Review of a minibinder against a MarR family regulator

The target is a DNA-binding MarR family transcriptional regulator from Sphingomonas endophytica.

Target sequence: MGKPVFLSNGDDAQPDAARHLEPGPHRPKALFDLASDVLNARRRRITIFGEDACLLGEPAWDILLDLYVHPATKPVSISSACIASGVPGTTALRWIDHLRRRGLVRRFADPTDKRRNFVALAPRGQLLVEEWLHARIAIAQTKGVTPQPAQPMDEVEWLRFYRSLNEMQMGVVRSFLHLLGSQSVK

Starting binder: SELMRYLKSKRNQEEWFSRYFEAERFLAELGRKILRTGDKKIEKAFDQFIKQFEQQGDDIYEEVKNQ

Modelled complex:
Amino acid sequence: MGKPVFLSNGDDAQPDAARHLEPGPHRPKALFDLASDVLNARRRRITIFGEDACLLGEPAWDILLDLYVHPATKPVSISSACIASGVPGTTALRWIDHLRRRGLVRRFADPTDKRRNFVALAPRGQLLVEEWLHARIAIAQTKGVTPQPAQPMDEVEWLRFYRSLNEMQMGVVRSFLHLLGSQSVK
Amino acid sequence: SELMRYLKSKRNQEEWFSRYFEAERFLAELGRKILRTGDKKIEKAFDQFIKQFEQQGDDIYEEVKNQ
């Protein structure tokens, strides 16, 4: 007297296999990869900005990027930077002040109206934003492989750079070399 | 001082800060090249140079603000 058996041979694997085989609310590979890329780009801010990363809420990040895309010769008004932050003005001013205290941005009076202030990236802020942008580009080109450290400049590359400088840039370099030479002599 | 006499005019303030901004942006470009040296002495000197450059700008801004 035999029993009819309709049991699946996958009973021991069925709970895991059945959950992952269902097409239900699925994540197409392209959307998953894009979300993963976006998440990884955001996490690189922690690596690059280090201790300052905790100050980088979305308003602060939006301010930094907005300042970066503006021309060096046209400072951004505080009002414009506040609008770029996407939050109300008093909150935006607090974010700008946090960035300033950390040396990531600088503020200046408007020469024509003392009640207005301009804001620009400080050199450290620009360096860190550019490091993030370079890493973003390199990962996009290499599908998430961590970029190798930049190669050292050789003498030919240094000479080419030096010869490309305008008068103001040469003055900056000379001032730095003077500082460097005064330290190395004694 | 001669610089402070120059900076009494709003036009001269605008010119000085405009040149200061351009130099500040170039410091970041120069910093990228300095970081490629891998030489920690040069990097530390450059960090000190940036701090001195920023202090100069802050000092001038405060003197202009207090005029």
């Amino acid at each position: 007297m035999g029993k009819p058996v309709f049991l699946s041979n996958g009973d021991d694997a069925q709970p895991d296999a059945a959950r992952h085989l269902e097409p239900g609310p699925h994540r197409p590979k392209a959307l998953f990869d894009l979300a993963s890329d976006v998440l990884n780009a955001r996490r690189r801010r922690i690596t690059i900005f280090g201790e300052d990363a905790c100050l980088l809420g979305e308003p602060a990040w939006d301010i930094l990027l907005d300042l970066y895309v503006h021309p060096a010769t046209k400072p951004v008004s505080i009002s414009s930077a506040c609008i770029a932050s996407g939050v109300p003005g008093t909150t935006a001013l607090r974010w700008i002040d946090h960035l300033r205290r950390r040396g990531l941005v600088r503020r200046f009076a408007d020469p024509t109206d003392k009640r207005r202030n301009f804001v620009a990236l400080a050199p450290r802020g620009q360096l860190l934003v550019e490091e993030w942008l370079h890493a973003r580009i390199a990962i996009a080109q290499t599908k998430g492989v961590t970029p190798q450290p930049a190669q050292p400049m050789d003498e030919v590359e240094w000479l080419r750079f030096y010869r490309s400088l305008n008068e103001m840039q040469m003055g900056v370099v000379r001032s730095f070399l003077h500082l460097l030479g005064s330290q190395s002599v004694k | 001082s001669e610089l402070m006499r120059y900076l009494k005019s709003k036009r001269n303030q605008e010119e000085w800060f405009s040149r200061y901004f351009e130099a500040e942006r170039f410091l970041a470009e120069l910093g990228r090249k300095i970081l490629r040296t891998g030489d920690k002495k040069i990097e530390k000197a450059f960090d000190q140079f940036i701090k001195q450059f920023e202090q100069q700008g802050d000092d001038i801004y405060e003197e202009v603000k207090n005029q």

All structures and effects on binding here are a prediction model's estimates, plausible but never measured.

The E22Y+E24K change seems to hurt predicted binding. Binder Y22 keeps the contact with target M168 and adds hydrogen bonds to N166 and Q169, but K24 gives up a salt bridge to target R106 and packing against P123. Putting a positive charge near that arginine probably costs more than the tyrosine gains. The starting binder remains the working design.

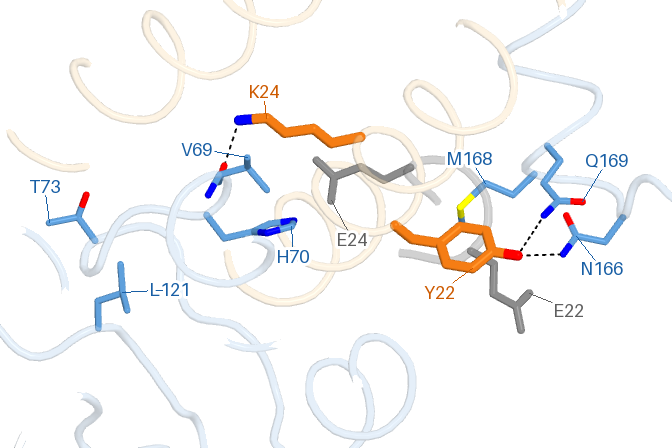
E22Y+E24K with target L121, N166, M168 and Q169, showing old side chains in gray, new ones in orange and target residues in blue. These views use one predicted model apiece and draw its polar contacts as dashes; the description keeps to bonds found in a majority of the models.

The E14V+Q67W variant is predicted to bind about as tightly as the working design. Neither original residue has a steady partner. The valine only grazes target P111 and T112, and the terminal tryptophan finds no lasting contact. Neither is kept.

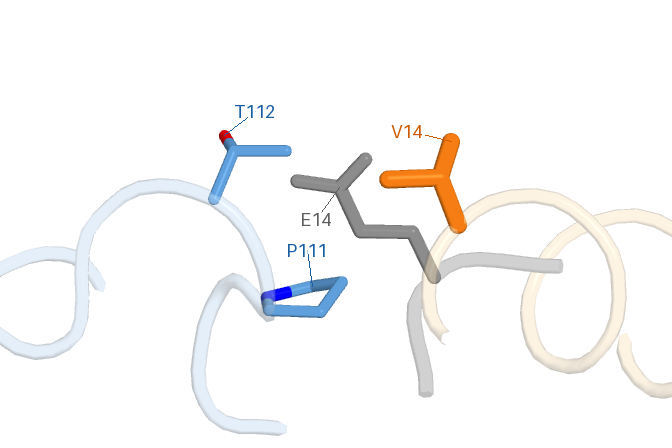
E14V beside target P111 and T112.

The Y20F+R32L form of the binder is expected to grip about as tightly as the working design. Binder position 20 loses a faint contact with target R106. L32 still lies against target L127 and H134, trading the arginine's hydrogen bond to H134 for packing against E130. That bond appears dispensable, but the pair is not adopted.

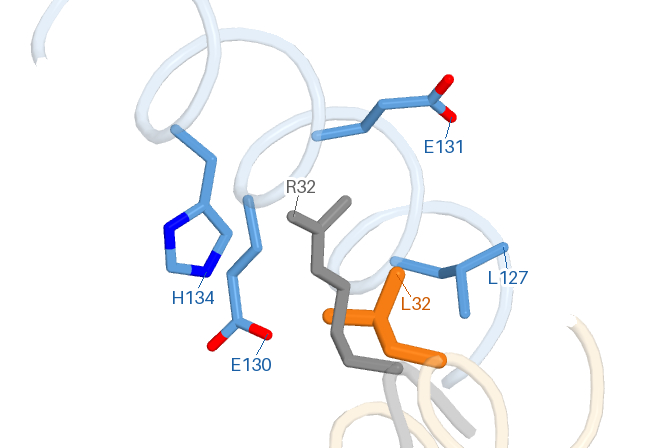
R32L with target L127, E130 and H134.

For variant Y20W+F49K, computed affinity roughly matches the working design, which stays unchanged. Binder W20 makes no steady contact. K49 loses the phenylalanine's contact with target V172, but still lies along S175, F176 and L179 and hydrogen bonds to S175. Lysine's long carbon chain may partly stand in for the ring.

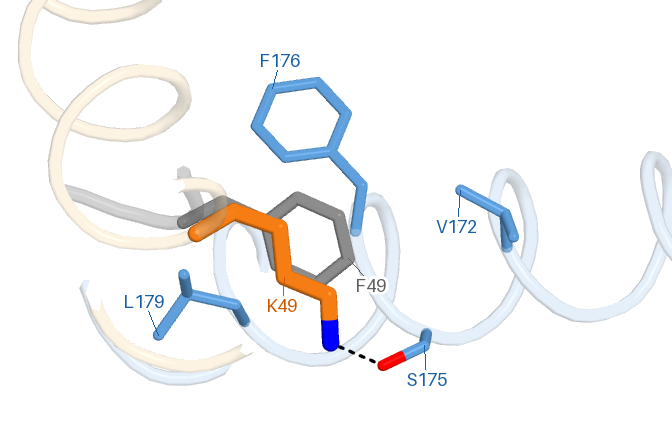
F49K with target V172, S175, F176 and L179.

Put simply, Y20Q+R36L makes the modelled binder stick far more tightly. Binder Q20 has no steady partner. L36 keeps only target A150, giving up the arginine's packing against M153, hydrogen bond to the Q151 backbone and salt bridge to E157. Elsewhere, binder F53 gains target V172, and the binder's K65 backbone bonds to target K114. These contacts do not readily explain so large a gain, and neither substitution can be credited alone. This becomes the working design.

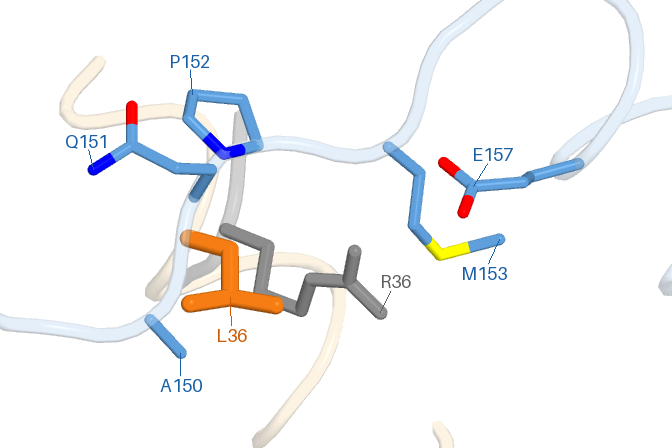
R36L with target A150, Q151, M153 and E157.

I34S+E54Y strongly disfavors predicted binding and is dropped. Binder I34 had rested against target F176, and E54 against target R106 and P123. The variant cannot be placed reliably, so its contacts are unknown. A small polar serine would plausibly cover F176 poorly, though the bulky tyrosine could also be responsible.

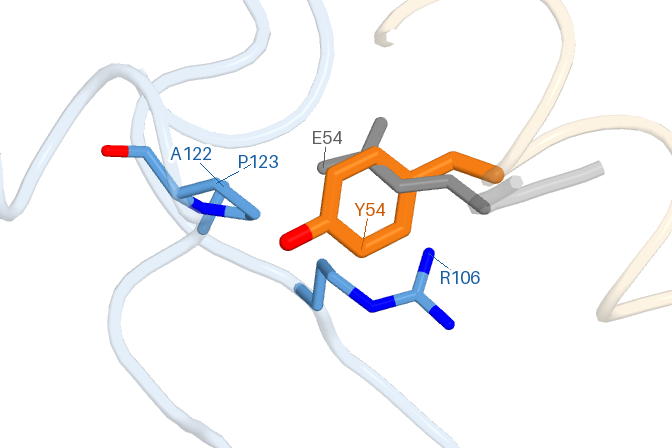
E54Y laid onto the earlier pose, near target R106, A122 and P123.

The E24Q+D58E change seems to hurt badly in the prediction. Both original residues form salt bridges with target R106. Binder Q24 still hydrogen bonds to it and adds a bond to the target's L121 backbone, while the longer E58 merely brushes target R107. Two conservative substitutions thus remove both salt bridges, suggesting that charge and reach matter here. Neither is kept.

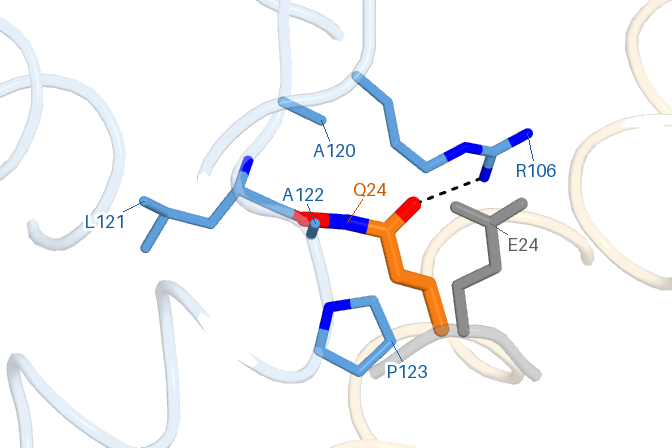
E24Q with target R106, L121 and P123.

The complex with the K33Q+Y61F variant is predicted to be far weaker than with the working design. Binder Q33 retains target M153 and W158 but loses F161. Y61 had bonded to the target's A109 backbone and packed against A109 and P111, whereas F61, lacking the hydroxyl, has no steady contact. The whole binder also shifts, which blurs the cause. The pair is discarded.

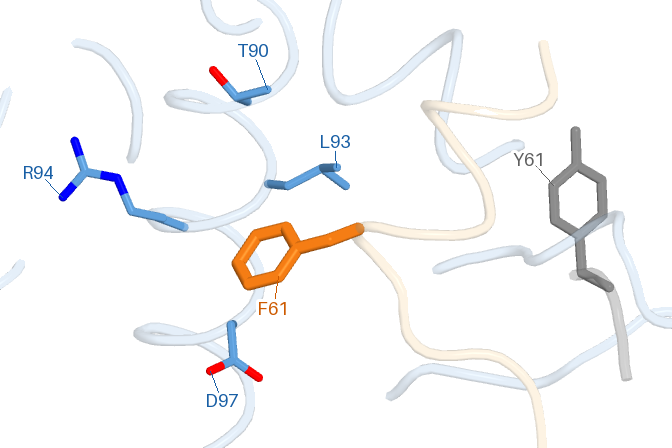
Y61F with the old binder laid onto the new pose, near target T90, L93, R94 and D97.

The A28P+L36R form is expected to grip less tightly and is set aside. Binder P28 adds target L127 to the alanine's contacts with P123 and Q126, and the restored R36 regains target Q151, M153 and E157. Despite these extra contacts, proline may strain the binder's second helix, or the arginine may undo part of the earlier gain.

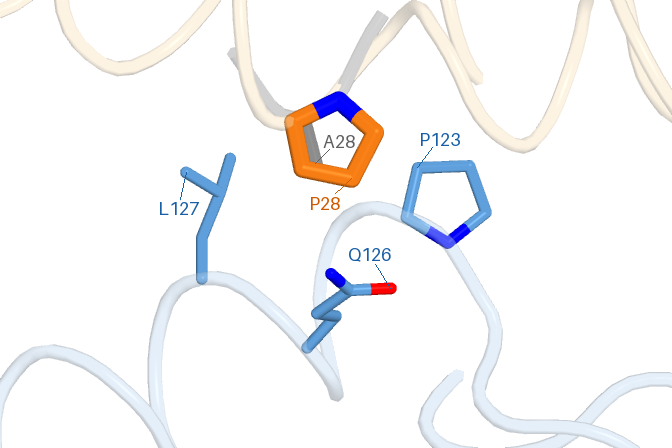
A28P with target P123, Q126 and L127.

For variant F17L+A28D, computed affinity falls far below the working design. Binder position 17 touches target P111 with either residue. D28 leaves target P123 and Q126 for a salt bridge with R106, and the binder moves. A charge may fit poorly where alanine sat, although its effect is not isolated. Neither is carried forward.

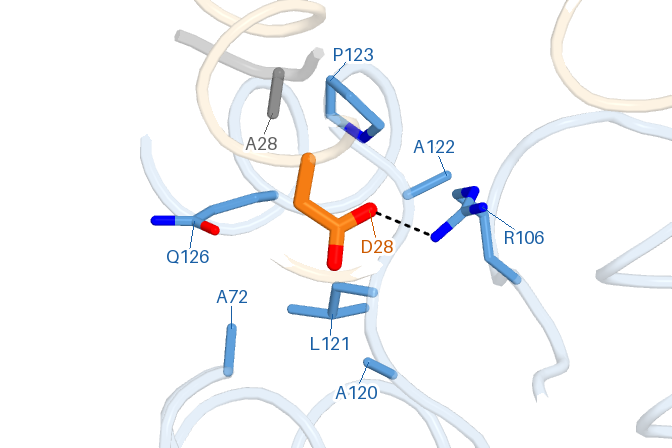
A28D with target R106, P123 and Q126.

In short, F49N+D58N makes the modelled binder stick far less tightly, and it is rejected. No dependable arrangement emerges. The substitutions remove the ring that covered target V172, S175, F176 and L179, along with a charge that paired with R106. Since lysine was tolerated at binder position 49, any harm there may come from asparagine's short, polar side chain more than from losing aromaticity.

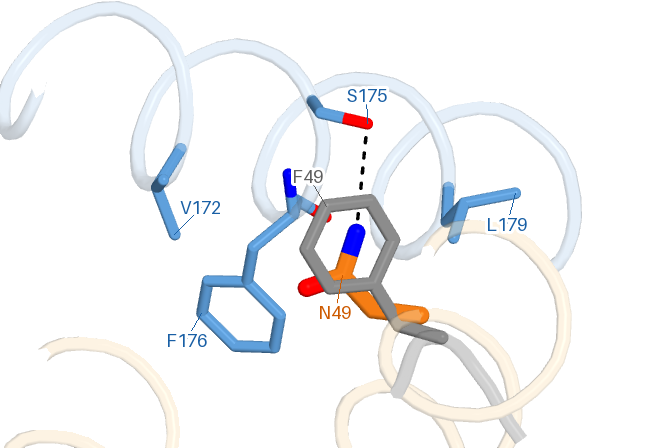
F49N with target V172, S175, F176 and L179.

F26Y+F46H, within the binding region, strongly disfavors predicted binding. Binder F26 had nestled among target F161, L165, Q169, V172 and V173, and F46 against target F176. The variant's position is too uncertain to assign contacts. Both substitutions bring polar groups to largely hydrophobic surfaces, where burying them is probably costly. The working design stands.

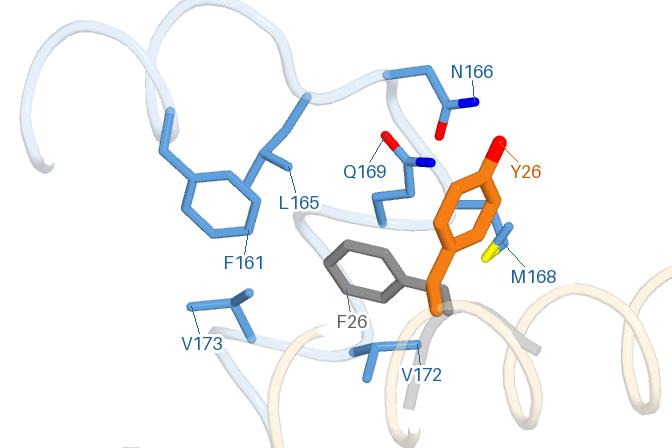
F26Y laid onto the earlier pose, among target F161, L165, Q169, V172 and V173.

The A28I+K33R change seems to hurt predicted binding greatly and is not kept. Binder I28 still meets target P123 and Q126, and R33 still meets target M153, W158 and F161. Only the binder's K65 backbone bond to target K114 disappears. The contacts explain little, though crowding by the larger side chains is possible.

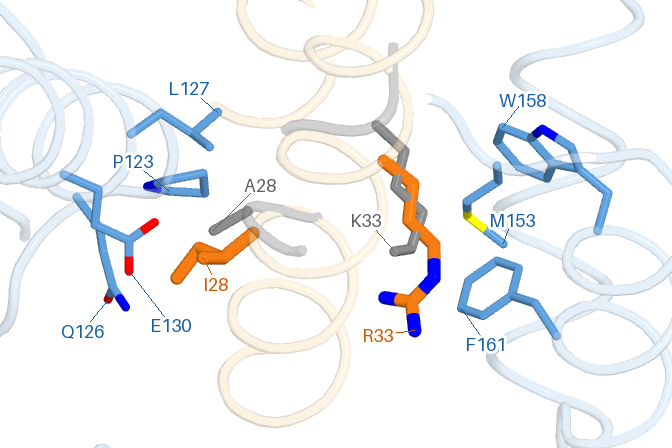
A28I+K33R with target P123, Q126, M153, W158 and F161.

The A28P+Y61Q variant is predicted to bind far less tightly than the working design. Binder P28 again adds target L127. Q61 preserves the hydrogen bond to the target's A109 backbone but loses the ring's packing against A109 and P111. Lost packing, helix strain from proline, or both could account for the result. The pair is dropped.

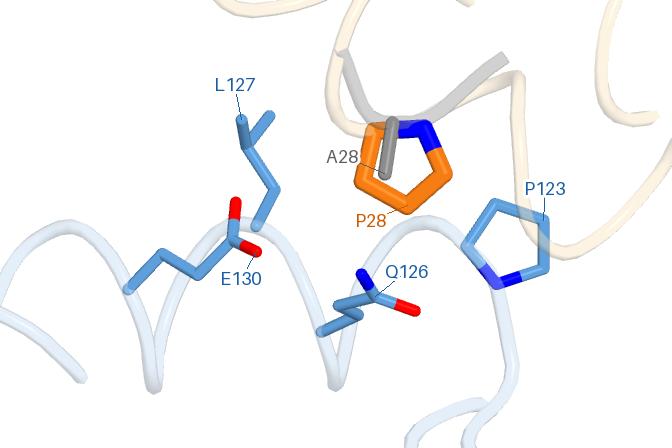
A28P with target P123, Q126, L127 and E130.

The I42L+D47S form is expected to grip the target more tightly. Binder L42 keeps target F176 and also reaches L180, while S47 sheds the aspartate's marginal contact with target R124. Elsewhere, binder K10 gains a salt bridge to target D110 and the binder's E54 backbone bonds to target R106, though the bond to target K114 is lost. Leucine's shape may suit this hydrophobic patch better, but the substitutions are not tested apart. Both join the working design.

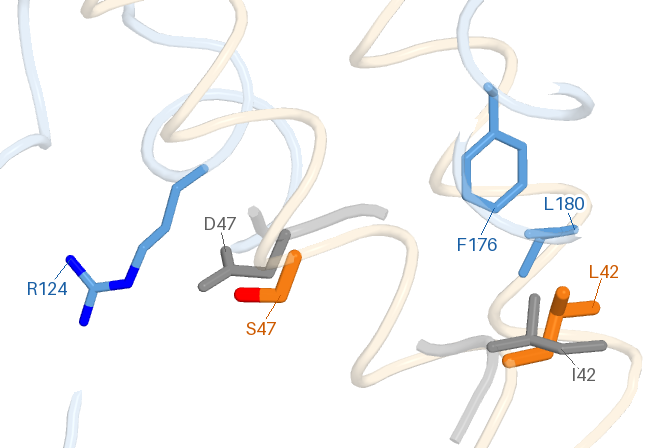
I42L+D47S with target R124, F176 and L180.

The best design overall is Y20Q+R36L+I42L+D47S, which has a confidently modelled interface and is predicted to bind far better than the start.

Final binder: SELMRYLKSKRNQEEWFSRQFEAERFLAELGRKILLTGDKKLEKAFSQFIKQFEQQGDDIYEEVKNQ

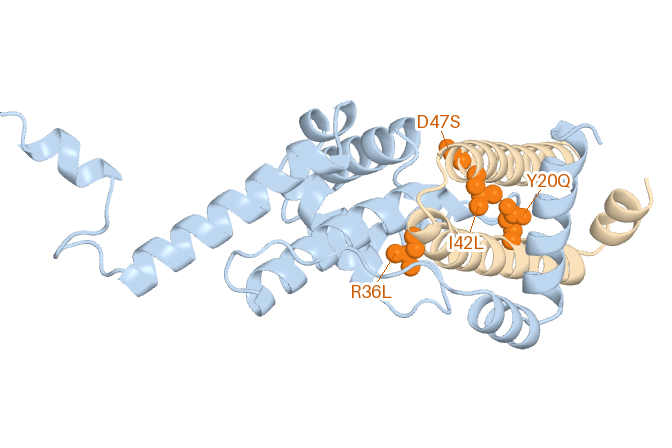
The final complex, with the target pale blue, the binder pale orange and side chains that differ from the start as orange spheres.

The predictions favor a binder that covers the target's hydrophobic surface from F161 to L180 with nonpolar side chains. On the binder, that means phenylalanine at 26, a cluster of I34, L42 and F46 around target F176, and a side chain with substantial nonpolar length at 49. They also favor acidic binder residues E24 and D58 paired with target R106, a small alanine at 28 against target P123 and Q126, lysine at 33 along target W158 and F161, and tyrosine at 61 beside target A109 and P111. Binder Q20 with L36, and L42 with S47, are worth keeping as pairs, while positions 14, 32 and 67 tolerate the changes tried.

The predictions disfavor small or polar replacements at binder positions 26, 34 and 46, loss of the salt bridges to target R106, and proline, charge or bulk at binder position 28. Because every design changes two residues, these single-position preferences remain inferences. An added hydrogen bond or salt bridge is not enough reason to keep a substitution, since several designs gain one and still lose predicted affinity.